# Nanobody design against a Xylariales gamma-glutamylcyclotransferase

Target, gamma-glutamylcyclotransferase from Xylariales: MAPKGVDEQGRLYFAYGSNLSTTQMRHRCPRSTPVGLAHLADWTWIINKRGYANIVPNNHDRPSQTPAIDGKGNGAGAGSGHGPPWGVYGLVYQLHPDDESKLDRYEGVGFAYERQILEVAWVTTDALPEAEPKQPSHGKGTTRPKSEKINALTYVDSARVTPSTPKDEYIGRMNVGIEEAKLPAAYVNDVIRPYIPAPGI

Starting nanobody, numbered sequentially along the chain: EVQLLESGGGLVQPGGSLRLSCAASGRISDLNKLAWFRQAPGKERELVSEIVNGVMIYYADSVKGRFTISRDNSKNTLYLQMNSLKPEDTAVYYCNAFSVRGNTVASYWGQGTLVTVSS

Modelled complex:
Amino acid sequence: MAPKGVDEQGRLYFAYGSNLSTTQMRHRCPRSTPVGLAHLADWTWIINKRGYANIVPNNHDRPSQTPAIDGKGNGAGAGSGHGPPWGVYGLVYQLHPDDESKLDRYEGVGFAYERQILEVAWVTTDALPEAEPKQPSHGKGTTRPKSEKINALTYVDSARVTPSTPKDEYIGRMNVGIEEAKLPAAYVNDVIRPYIPAPGI
Amino acid sequence: EVQLLESGGGLVQPGGSLRLSCAASGRISDLNKLAWFRQAPGKERELVSEIVNGVMIYYADSVKGRFTISRDNSKNTLYLQMNSLKPEDTAVYYCNAFSVRGNTVASYWGQGTLVTVSS
Repeated sequence: MAPKGVDEQGRLYFAYGSNLSTTQMRHRCPRSTPVGLAHLADWTWIINKRGYANIVPNNHDRPSQTPAIDGKGNGAGAGSGHGPPWGVYGLVYQLHPDDESKLDRYEGVGFAYERQILEVAWVTTDALPEAEPKQPSHGKGTTRPKSEKINALTYVDSARVTPSTPKDEYIGRMNVGIEEAKLPAAYVNDVIRPYIPAPGI
Repeated sequence: EVQLLESGGGLVQPGGSLRLSCAASGRISDLNKLAWFRQAPGKERELVSEIVNGVMIYYADSVKGRFTISRDNSKNTLYLQMNSLKPEDTAVYYCNAFSVRGNTVASYWGQGTLVTVSS
């Protein structure tokens, strides 16, 4: 009887930055394994002042009175009154306990990122937002429930929440992660590309 | 609960090919991950190939270019096409599936099928 392995000893981890790269994660966390894509609602993806990926919670206030929009700009210096429609897509790993402490070190817990447990929802290929929402079978052949949720370890920088530009070395790592995790193309184009240039242009 | 049953193992000469099958008792499209592992005598079980979220495919370096993982959702079957087999591919091959429901994680394993590559 093969032993029950990773699922008995680990926690779920939601990656939204360069750990989307399964190649990078196999080096950092060799006993851990990717298990699927997920979506975090009501959060926004950015590059923060350290030049790395971060996520910030959306403001739940109802839209305030919009300042008068002048002809040159906008009443917005602040986007905090709106949640973006996308949320955050990421890759979930099951972390082996031996790898969790290594990951905390890679994430600089105590000075760069803090640990949080966030609720994310599984994503299936049939449910990806840019695909036309058509169930291929009527009454049968359903994929995994789209609303199934899990609680996942996430690394969040609550101190550096202002959008900024990526470090040059991070751009390549982020692009490998985008490719390997197979993130939805429309999400990448609308949310990631304003910060992370596509490779090979 | 998902039951997995491997078949297609056997004795083959170096350079030969085999196709392994893993029949599942439930819908494989509902599983987070499908994988093949192998265990050679006296060695730890190692990942050979996996499909994650139906789209992310990985191969171990030792099999890349020679092995192909695939699935047929209508037959609830995972496959491993093994070409250009070498004596070091001799092992028991295991089908593995992984499911996450809520915060409950479950891993399912088949009993294995023996592949012997005899020089």

All structures and binding effects described here were predicted by computation, and none was measured in a laboratory.

## 1. V52G/V105N

In the starting binder, V52 in CDR2 rested against target P34 and V35, and V105 in CDR3 against target L12. With V52G/V105N in place, the binder was predicted to fall far short of that starting design, the incumbent. No reliable binding orientation emerged. Deleting one valine side chain and making the other polar probably removed too much hydrophobic contact.

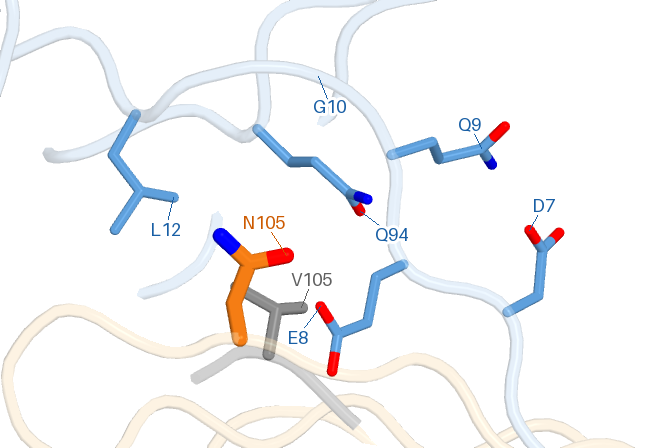
V105N near target D7, L12 and Q94, with the old side chain in gray, the new one in orange and target residues in blue. These views use one predicted model apiece and draw its polar contacts as dashes; the text goes by what most predictions agree on, which may be fewer bonds.

## 2. V100Q/S107N

Both replacements lay in CDR3, where V100 touched target W122 and S107 touched target D7. Predicted binding moved downward. The new residues kept the same partners, but the binder shifted: its M56 reached target K182, while its N103 lost a hydrogen bond to the target N151 backbone. The larger amides may have displaced the loop.

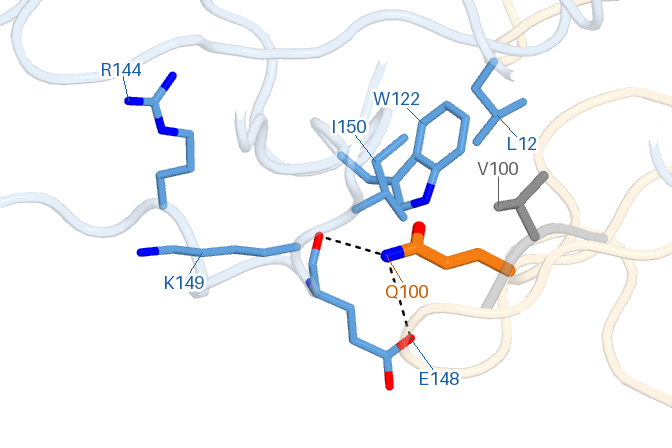
V100Q near target L12, W122 and I150.

## 3. E50Q/V55I

In CDR2, E50 formed a salt bridge with target R26, and V55 lay against target T125 and K182. The computed verdict on E50Q/V55I was much worse, and the complex could not be modelled with confidence. Neutral glutamine cannot form a salt bridge, a plausible cause, although the bulkier isoleucine may have contributed.

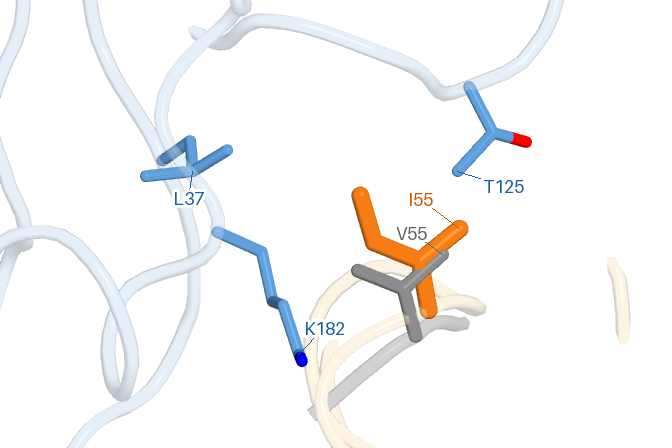
V55I near target L37, T125 and K182.

## 4. M56Q/S107G

Binder M56 in CDR2 contacted target L91 and A181, and S107 contacted target D7. With these replacements, the nanobody was expected to bind far less well. It shifted position, and its framework residue W109 left target A2. Q56 hydrogen-bonded to the target A181 backbone but gave up L91, while G107 formed a backbone hydrogen bond with target V6. The new bonds apparently could not offset lost nonpolar packing or a more flexible CDR3.

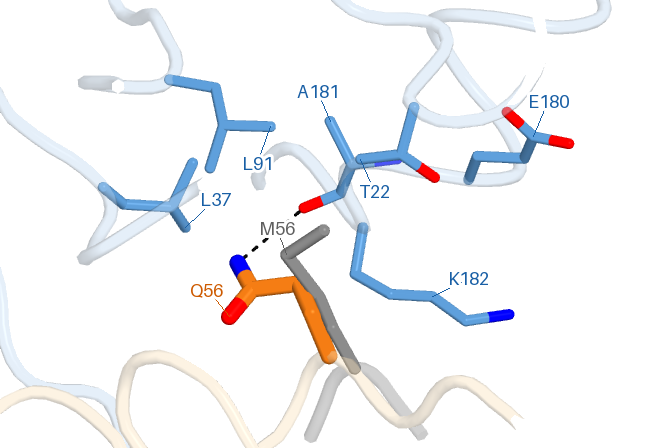
M56Q near target L91, A181 and K182.

## 5. K33L/A106P

K33 in CDR1 hydrogen-bonded to target T33, whereas A106 in CDR3 had no lasting target contact. The modelled interaction of this variant suffered greatly, and its placement on the target was uncertain. Leucine lacks a side-chain hydrogen-bond donor and proline restricts the backbone, so either could have been responsible.

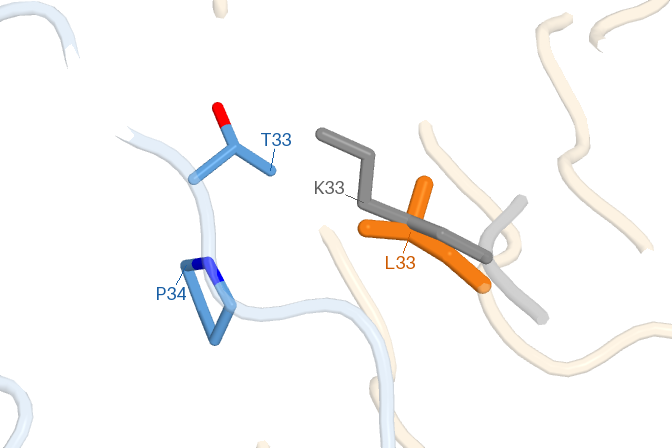
K33L near target T33 and P34.

## 6. D30E/K33Q

These replacements affected CDR1, where D30 grazed target R144 and K33 bonded to target T33. Carrying both, the binder underperformed the incumbent by a wide predicted margin. No dependable complex was obtained, leaving no contacts to explain the result. Glutamine can donate hydrogen bonds, but that ability did not suffice in this pairing.

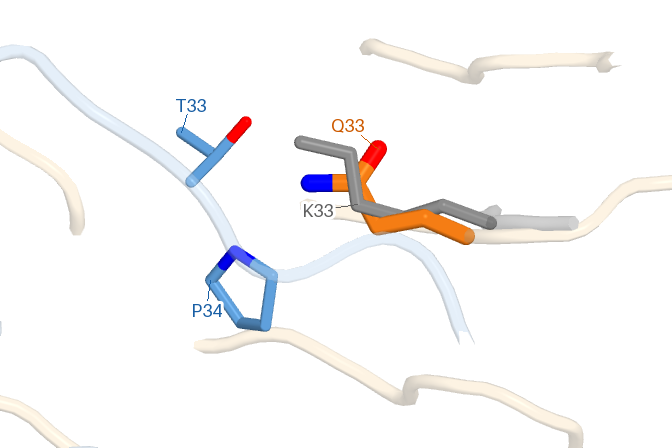
K33Q near target T33 and P34.

## 7. V55R/A106S

Binder V55 sat against target T125 and K182, and A106 made no consistent contact. The direction of predicted binding was upward, and V55R/A106S became the incumbent.

R55 lay along target L128 and K182 and hydrogen-bonded to the K182 backbone, while S106 only brushed target D7. Binder N53 gained a hydrogen bond to the target L37 backbone, and binder M56 and V100 reached target K182 and V35, respectively, although W109 left target A2. Arginine's reach and hydrogen-bonding tip offered the likelier explanation, but its effect was not isolated.

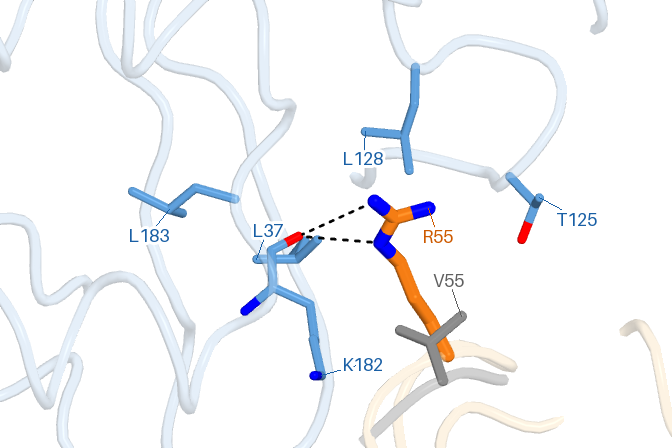
V55R near target T125, L128 and K182.

## 8. V52F/Y58R

Within CDR2, V52 touched target P34 and V35, and Y58 rested on target R26. The prediction for V52F/Y58R was far worse, with no credible binding arrangement. Arginine at 58 may have been repelled by target R26, and phenylalanine may have crowded a site suited to valine.

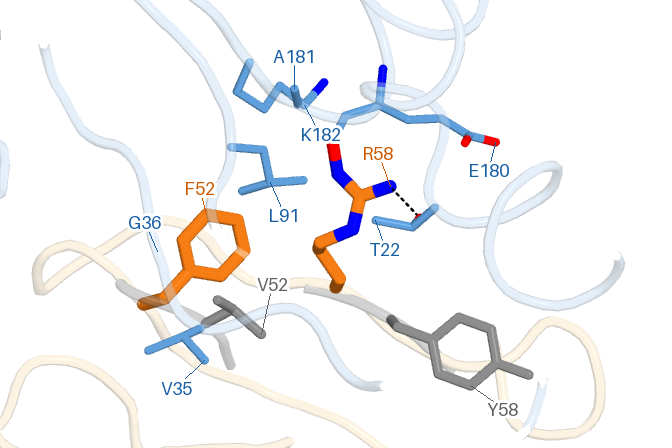
V52F/Y58R near target T22, V35, L91 and A181.

## 9. G54S/Y58N

Binder G54 in CDR2 made marginal contact with target T125, and Y58 lay against target R26. Once both were replaced, the nanobody was expected to bind much more weakly. S54 met target T125, and N58 hydrogen-bonded to target T22 instead of covering R26. Binder N53 lost its bond to target L37, and binder N103 its packing against target N151. Removing the aromatic ring, or a glycine that eased the CDR2 turn, could account for the decline.

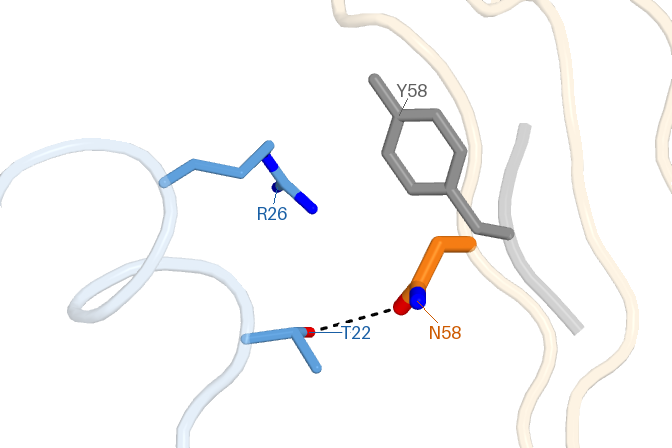
Y58N near target T22 and R26.

## 10. N32A/F98I

N32 in CDR1 skimmed target V35 and W122, and F98 in CDR3 contacted target T33 in the incumbent. The computed interaction benefited, and both replacements were carried forward. A32 and I98 each settled against target V35, and binder N103 reached target I150, although binder N53 lost its contacts with target L37 and V123. Closer nonpolar packing around V35 probably outweighed those losses.

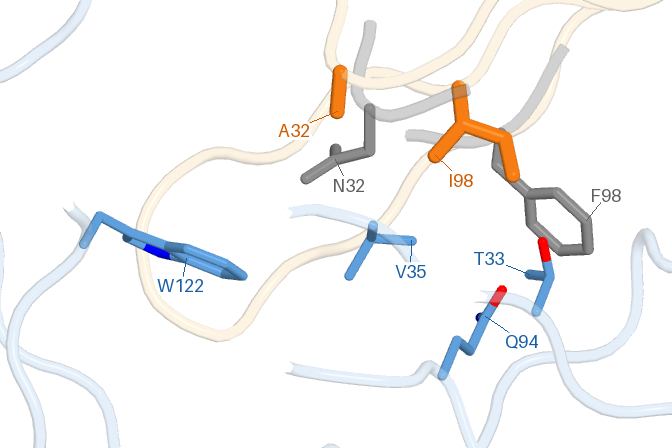
N32A/F98I near target T33, V35 and W122.

## 11. K33T/R55E

Binder K33 still hydrogen-bonded to target T33. Binder R55 contacted target L128 and K182, bonded to the K182 backbone and, in this incumbent, formed a salt bridge with target E130. With K33T/R55E in place, the binder was predicted to trail the incumbent badly.

The new threonine bonded to the target P34 backbone, while E55 touched only target T125. Charge reversal near E130 and loss of the K182 bond were likely causes, despite small packing gains elsewhere.

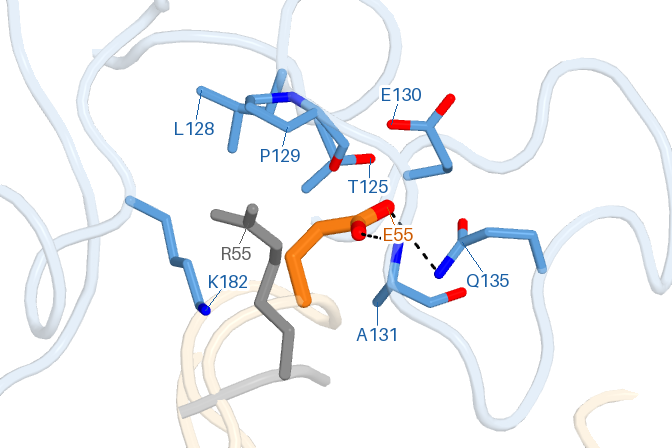
R55E near target T125, L128, E130 and K182.

## 12. A32R/K33Y

In CDR1, A32 rested on target V35, and K33 donated its hydrogen bond to target T33. Predicted binding rose, making this design the incumbent. R32 spanned target V35 and W122, while Y33 packed against target T33, as binder I98 now also did. The lysine's hydrogen bond was therefore dispensable here, perhaps because the two large side chains covered more of the target surface.

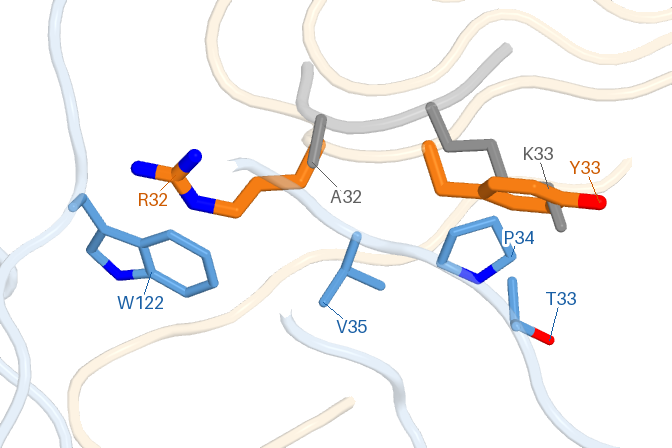
A32R/K33Y near target T33, P34, V35 and W122.

## 13. Y33F/Y108P

Binder Y33 lay against target T33, and Y108 in CDR3 had only slight contact with target G5 and D7. The computed call on Y33F/Y108P was worse. F33 kept the T33 contact, P108 had no stable partner, and binder R55 gained packing against target K182. These contacts did not clearly explain the drop, which could reflect the missing hydroxyl at 33 or proline's constraint on CDR3.

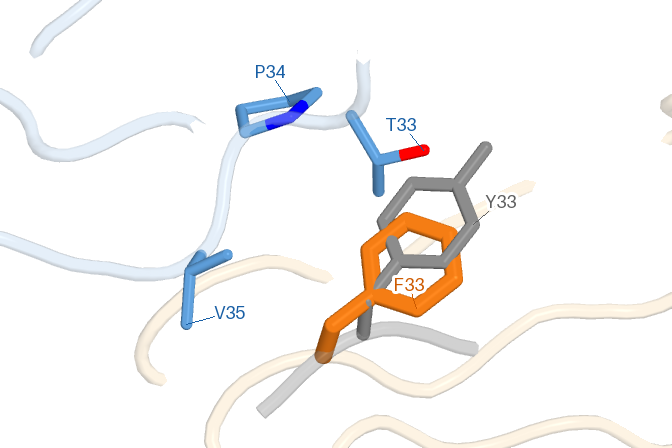
Y33F near target T33, P34 and V35.

## 14. R32G/Y58A

Binder R32 covered target V35 and W122, and Y58 covered target R26. With both side chains cut back, the nanobody was expected to bind less well. G32 scarcely reached target V35, and A58 had no persistent contact. Lost contact area at one or both sites was the simplest explanation.

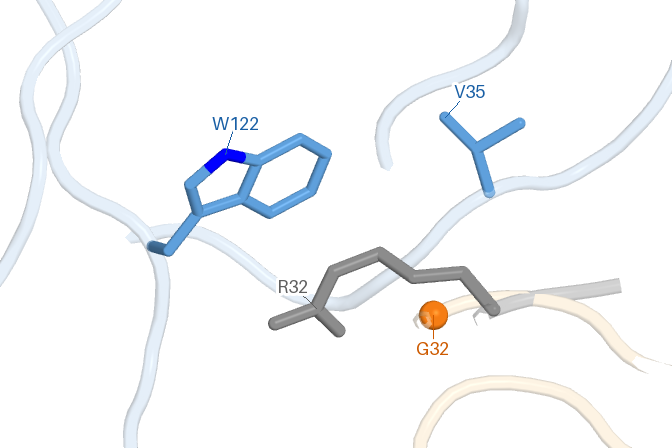
R32G near target V35 and W122.

## 15. R32M/V52F

Binder R32 contacted target V35 and W122, and V52 contacted target P34 and V35. The predicted interaction of the R32M/V52F variant suffered severely.

Both new residues kept those partners. F52 also reached target L91, and binder N53 and M56 engaged target L37. However, M56 lost target L91, binder R55 lost its bond to target K182, and binder I98 lost target V35. The phenyl ring probably disturbed its neighbours, consistent with design 8, although V52F was never tested alone.

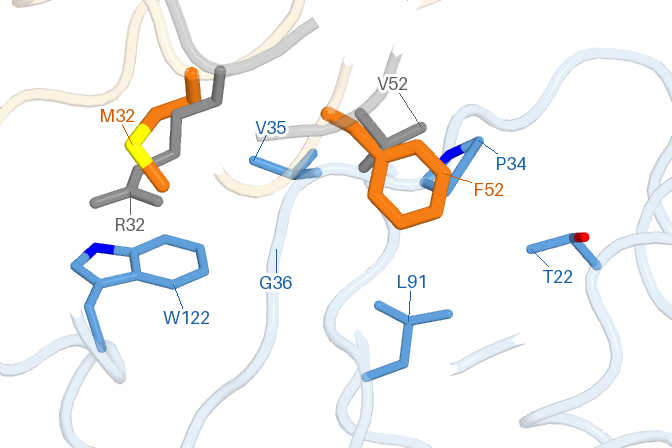
R32M/V52F near target P34, V35, L91 and W122.

## Final design and target preferences

Design 12 was the best overall, differing from the start by N32R/K33Y/V55R/F98I/A106S. Its interface was modelled confidently, and its predicted binding was far better than that of the starting nanobody.

Final sequence: EVQLLESGGGLVQPGGSLRLSCAASGRISDLRYLAWFRQAPGKERELVSEIVNGRMIYYADSVKGRFTISRDNSKNTLYLQMNSLKPEDTAVYYCNAISVRGNTVSSYWGQGTLVTVSS

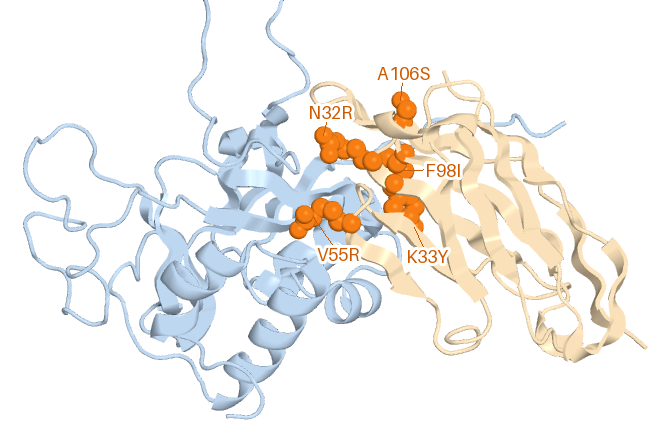
The final complex, with the target in pale blue, the binder in pale orange and side chains that differ from the start as orange spheres.

Because replacements were made in pairs, preferences at single positions remained inferences. The predictions favored broad coverage of the target's T33–V35 strand and W122, using a long arginine at binder position 32, tyrosine at 33 and compact hydrophobic residues at V52, I98 and V100. At target R26, they favored the negative charge of binder E50 and the aromatic ring of binder Y58. Binder R55 supplied a long donor for the target K182 backbone, and binder M56 a flexible nonpolar chain for target L91 and A181. In CDR3, V105 covered target L12 and Q94, and N103 bonded to the target N151 backbone.

The predictions disfavored designs with glycine or phenylalanine at binder position 52, a neutral amide at 50, an acid at 55, glycine at 32 or a nonaromatic residue at 58. Designs that put proline at 106 or 108, or polar amides at 56, 100 or 105, also fared worse, even where a new hydrogen bond formed.